# Designing a minibinder for a Demosthenesvirus helix-turn-helix DNA binding domain protein

Target protein, possibly a single domain: MTNYEVCPHCMGDGKVEVTSPTRITLGFGKPPVSMRDWHRRPATQRQLAAIERMADERNVDYDKPALGWQASNLISMLGTIPKAAPPPQPQPTPVVEEVAAEEVEPEPAVQKAYDPLPLMMVSQITDGRYAITADDNTETIFLRKTSHKSNAKNTRMAGATVLQHRIAEDWNSHTVYWPSGQVSQYSNSYKGTILPEAWAQVFVDPQGAAHRFAEREHRCCSCGTNLTDARSRHYGIGPECEKARPDVIGWVNSNKGPFVPGAEQD

Starting minibinder, 77 residues: QPLSNDELLKMAESFLEYVEKEGPSPGDFEQANRILVALVKAFKETQGKDPEMERKLRKAAAKVFLVVVKILELALQ

The binder's third helix lies across a largely nonpolar patch formed by target P118, M121, A200, F203 and V204. Around it are the polar target residues D115, D135, E197, Q201 and D205. Below, residues belong to the binder unless marked as the target's.

All structures and outcomes here are computed, so every verdict on binding is a prediction rather than a measurement.

## 1. Q47->E + L66->E

Problem: Loop residue Q47 hydrogen-bonds to target D205 and rests on target W251. In helix 3, L66 lies against target P196, E197 and A200. Can glutamates take their places?

Solution: The variant scores far below the starting design, which remains the current lead. No reliable binding pose emerges, plausibly because both new negative charges would face acidic target residues.

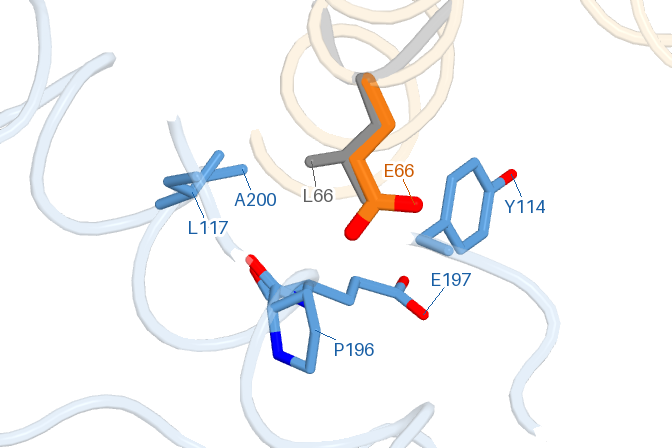
L66->E near target P196, E197 and A200, with the old side chain gray, the new one orange and target residues blue. These views use one predicted model apiece and draw its polar contacts as dashes; the text goes by what most predictions agree on, which may be fewer bonds.

## 2. R58->E + A61->G

Problem: In helix 3, R58 hydrogen-bonds to target Q201 but sits near the positive target R212, while A61 touches target V204. What follows from reversing the charge and removing a methyl group?

Solution: Predicted binding is much weaker. The binder shifts, E58 loses the hydrogen bond and approaches the negative target D205, and G61 only grazes target V204. One repulsion seems to replace another, and glycine may also loosen the helix.

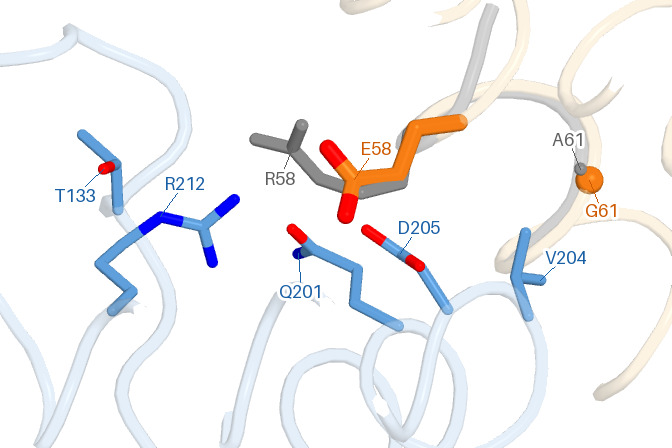
R58->E + A61->G with target Q201, V204, D205 and R212.

## 3. R55->V + L66->S + V69->S

Problem: Along helix 3, R55 touches target N137, L66 meets target P196, E197 and A200, and V69 covers target P118 and M121. How do smaller side chains fare?

Solution: They are far inferior by the score, and the binder cannot be placed with confidence. The polar serines probably leave the nonpolar patch poorly covered.

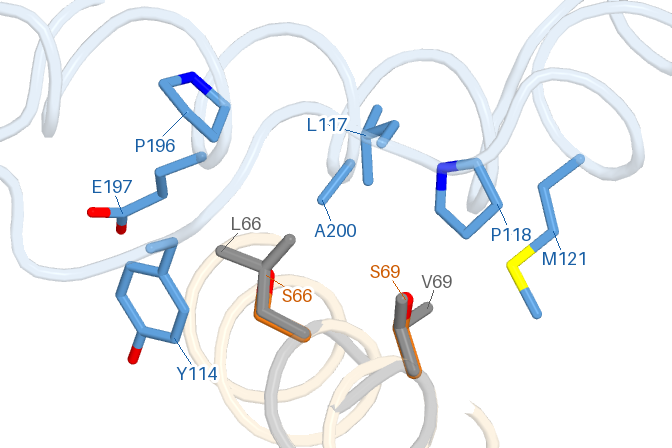
L66->S + V69->S with target P118, M121, P196, E197 and A200.

## 4. A62->L + K70->R + L72->A

Problem: Also in helix 3, A62 fits against target A200 and Q201, K70 forms a salt bridge with target D115, and L72 has no stable contact. What does redistributing their bulk do?

Solution: The variant falls far below the current lead. L62 reaches target V204 and A72 meets target P118, but the binder moves, losing the salt bridge and the hydrogen bonds to target Q201 and A134. Leucine may be too large for position 62.

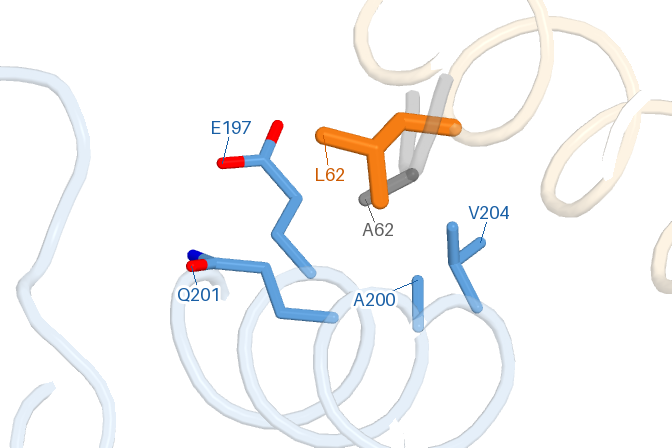
A62->L among target E197, A200, Q201 and V204.

## 5. Q47->W + F65->E

Problem: Q47 bonds to target D205, and F65 in helix 3 sits against target M121, A200 and F203. Does the site accept a ring at the first position and a charge at the second?

Solution: This pair scores far lower, with no dependable pose. Burying glutamate among nonpolar residues is likely costly, and tryptophan lacks glutamine's hydrogen-bonding amide.

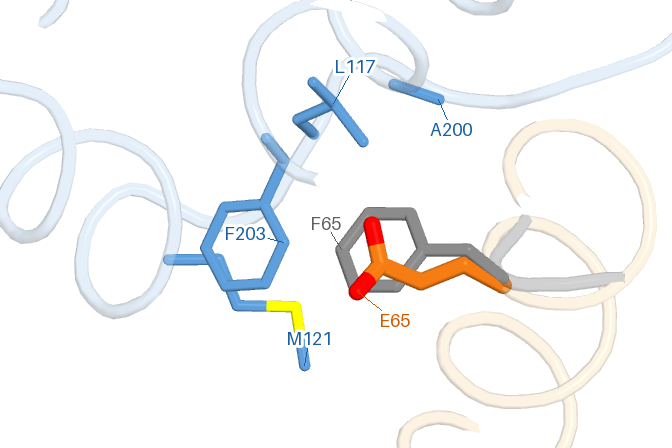
F65->E facing target L117, M121, A200 and F203.

## 6. Q47->V + K59->T

Problem: Q47 contacts target D205 and W251. K59, in helix 3, hydrogen-bonds to the backbone of target A134 and D135 and pairs with the latter's charge. Can short, branched residues serve?

Solution: The variant is predicted to bind much more weakly. It docks differently, with V47 making no lasting contact and T59 just brushing target V204. Both are probably too short to reach the old partners.

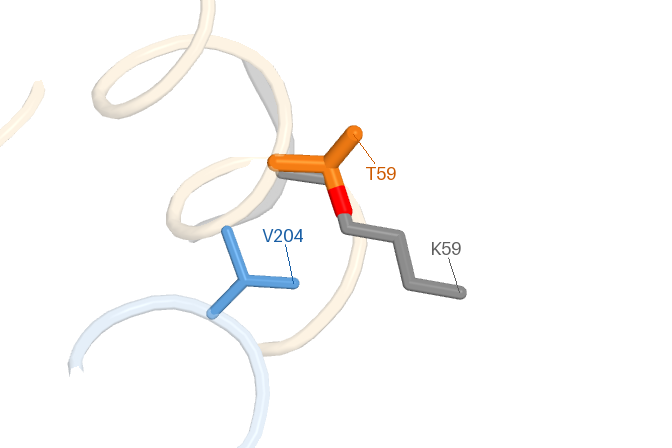
K59->T beside target V204.

## 7. E52->D + V69->L

Problem: In helix 3, E52 has no regular target partner, while V69 touches target P118 and M121. What happens when the first loses a carbon and the second gains one?

Solution: The variant is superior by the score, and both substitutions carry forward in the current lead. D52 stays free, and L69 touches only target P118. Elsewhere, F65 leaves target A200, while M11, E30 and Q31 gain contacts on a second surface, at target S76, W38 and I75 respectively. Leucine favors helices more than valine does, but the local contacts do not explain the gain.

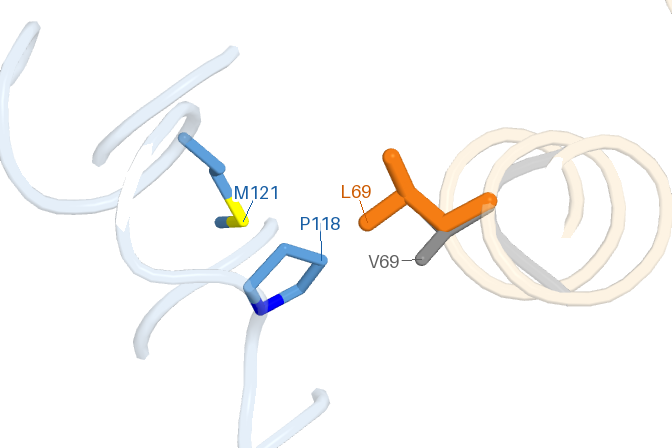
V69->L beside target P118 and M121.

## 8. E22->D + F43->M + L69->F

Problem: E22 in helix 1 makes a backbone hydrogen bond with target R46 and a salt bridge with target R53. F43 in helix 2 covers target V204 and D205, and L69 meets target P118. Do broadly similar residues behave alike?

Solution: The variant scores below the current lead. F69 adds target M121 as the binder shifts, but M43 loses target V204, D22 only skims target R46, and K70 loses its salt bridge. These losses appear to outweigh the additions.

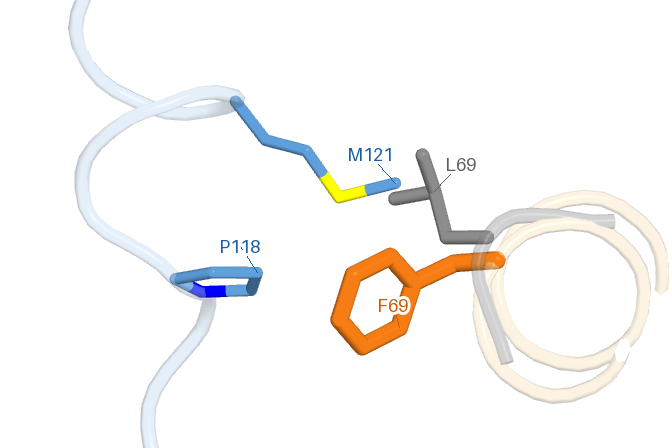
L69->F beside target P118 and M121.

## 9. P26->L + Q31->E + L69->V

Problem: In helix 2, P26 grazes target W38 and Q31 leans on target I75. L69 rests on target P118. How does restoring valine fare alongside the other two substitutions?

Solution: Binding is predicted to weaken. V69 regains target M121, but L26 and E31 disengage, and several helix 1 contacts vanish as the pose shifts. Disturbing the second surface may be responsible.

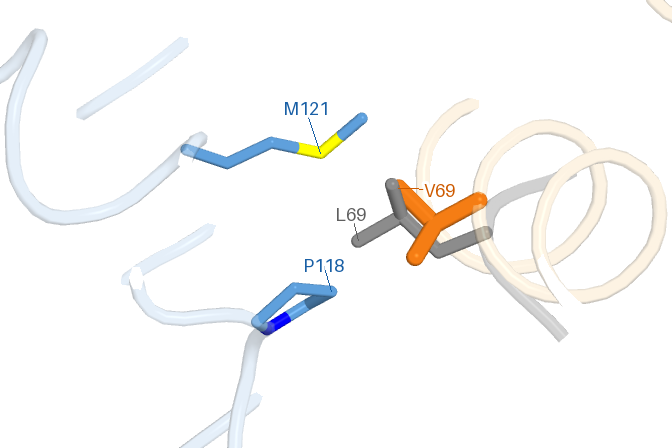
L69->V beside target P118 and M121.

## 10. K21->E + G23->Y + R55->L

Problem: K21 in helix 1 lies near the positive target R53, and loop residue G23 brushes target R46. R55 lightly touches target T133, D135 and N137. What do an opposite charge and two more hydrophobic residues bring?

Solution: The result is inferior by the score. The binder sits differently, with E21 and Y23 unengaged and L55 grazing target V204. No salt bridge forms with target R53, and the contacts single out no cause.

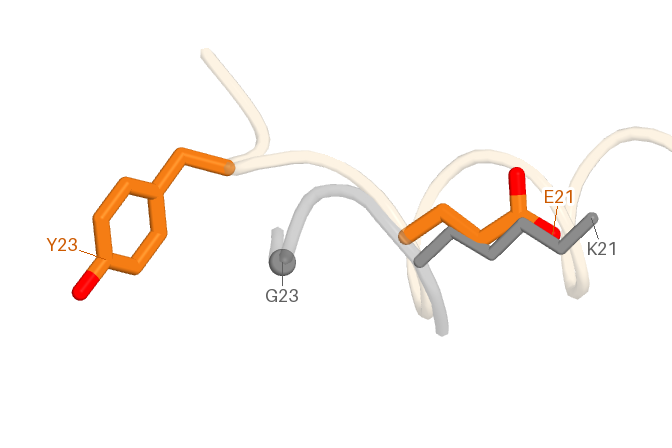
K21->E + G23->Y, with no target residue close enough to draw.

## 11. R34->N + Q47->Y + K70->Q

Problem: R34 in helix 2 skims target S72, N73 and S76. Q47 bonds to target D205, and K70 pairs with target D115. Can other polar residues, all neutral, do these jobs?

Solution: The variant scores far below the current lead. Y47 keeps target W251 but loses the hydrogen bond, Q70 merely brushes target K112, and N34 has no steady partner. Losing the links to two target aspartates is a likely cost.

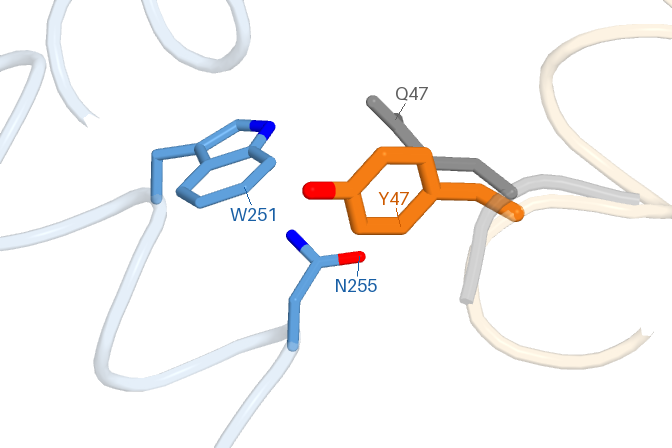
Q47->Y with target W251 and N255.

## 12. P26->I + E30->M

Problem: In helix 2, P26 grazes target W38, and E30 lies against target W38 and H39. Do these aromatic neighbors prefer greasier partners?

Solution: Predicted binding drops sharply. Neither new residue holds a contact, and the shifted helix 1 loses target A50, S76 and K83. Proline may help shape helix 2, or glutamate may suit this surface.

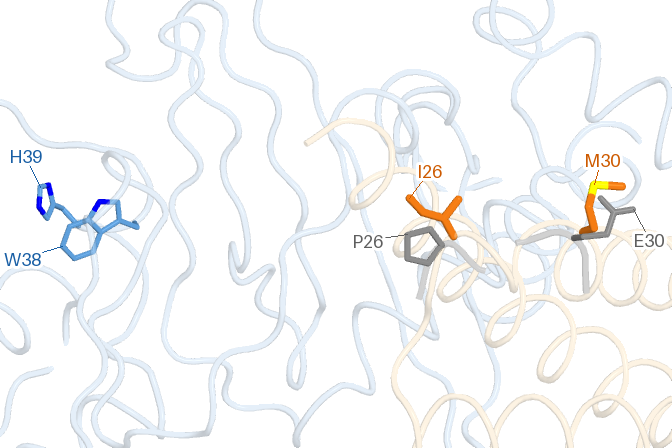
P26->I + E30->M with target W38 and H39.

## 13. E30->F + Q47->W + G48->T

Problem: E30 touches target W38 and H39, Q47 contacts target D205 and W251, and its loop neighbor G48 has no stable contact. What if all three grow?

Solution: The variant is far inferior by the score and yields no trustworthy pose. The rings may displace useful contacts, and threonine may restrict the loop.

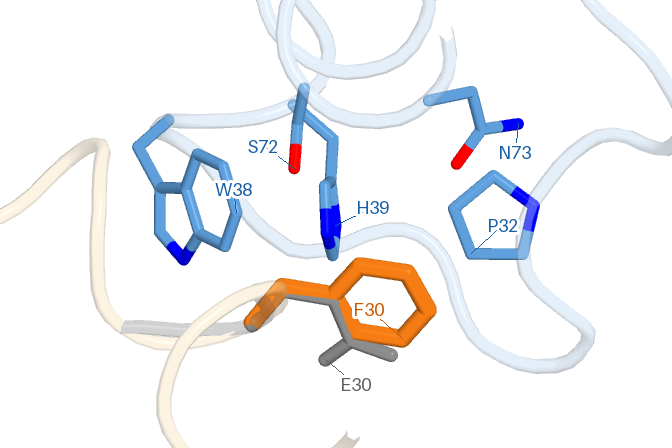
E30->F near target P32, W38, H39, S72 and N73.

## 14. L36->Y + R55->S + F65->L

Problem: L36 in helix 2 has no lasting target contact. R55 skims target T133, D135 and N137, and F65 presses on target M121 and F203. What comes of enlarging the first and shrinking the others?

Solution: The variant is predicted to bind more tightly and becomes the current lead, keeping all three substitutions. L65 retains both partners, Y36 brushes target F203 and V204, and S55 grazes target T133 and N137. L69 gains target M121, although E22 and K59 lose their salt bridges. A closer nonpolar fit is plausible, but no single substitution can take the credit.

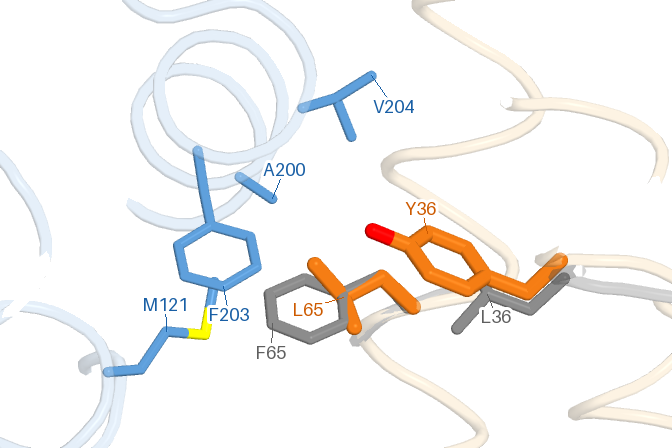
L36->Y + F65->L with target M121, A200, F203 and V204.

## 15. Y36->S + F43->W + L66->R

Problem: Y36 brushes target F203 and V204, F43 covers target V204 and D205, and L66 meets target E197 and A200. How does this trio fare, with arginine placed near an acid?

Solution: It scores far below the current lead. R66 turns toward target L117 and M121 and bonds to the backbone of target D115. W43 keeps its partners, while S36 disengages. The binder shifts, and although K59 regains its salt bridge, Q47 loses target D205 and W251, which probably contributes to the drop.

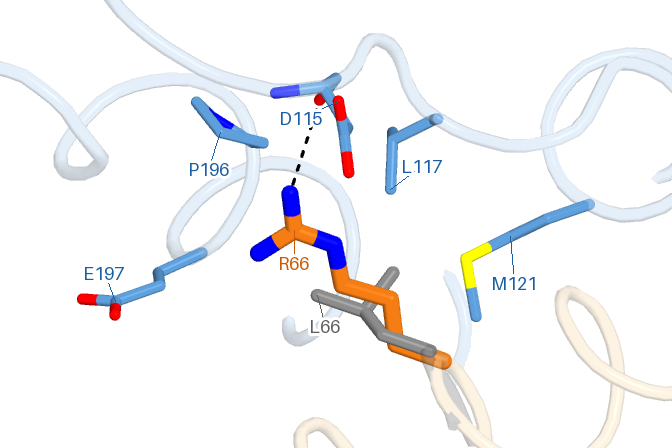
L66->R with target D115, L117, M121, P196 and E197.

## What this target wants from a binder

The best design is variant 14, which carries L36->Y + E52->D + R55->S + F65->L + V69->L. It scores far above the start, and its interface is modeled with confidence.

Final sequence: QPLSNDELLKMAESFLEYVEKEGPSPGDFEQANRIYVALVKAFKETQGKDPDMESKLRKAAAKVLLVVLKILELALQ

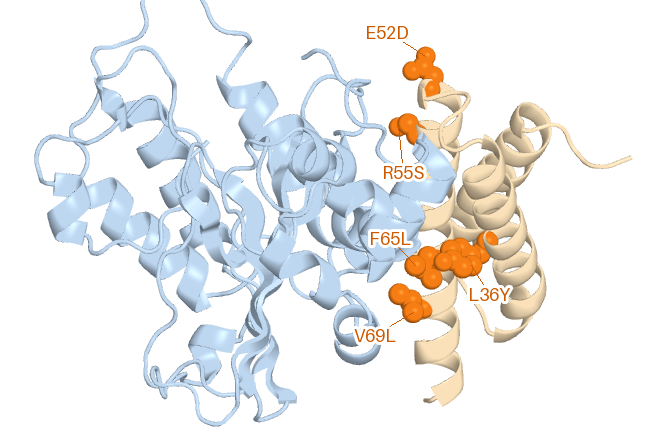
The final complex, with the target pale blue, the binder pale orange and side chains that differ from the start as orange spheres.

The predictions favor a nonpolar face on helix 3. L65, L66 and L69 cover target P118, M121, A200 and F203, the small A61 and A62 fit against target A200, Q201 and V204, and F43 joins from helix 2.

At the rim, they favor long polar side chains: Q47 for target D205 and W251, R58 for target Q201, and K59 for target A134, D135 and N137. K63 and K70 rest against target E197 and K112 respectively.

Because every variant combines substitutions, the cautions are inferences. The predictions argue against charged or small polar residues on the nonpolar face, bulk at position 62, and replacing Q47, R58 or K59. They also favor keeping P26 and E30, although the second surface is not among the final design's main contacts.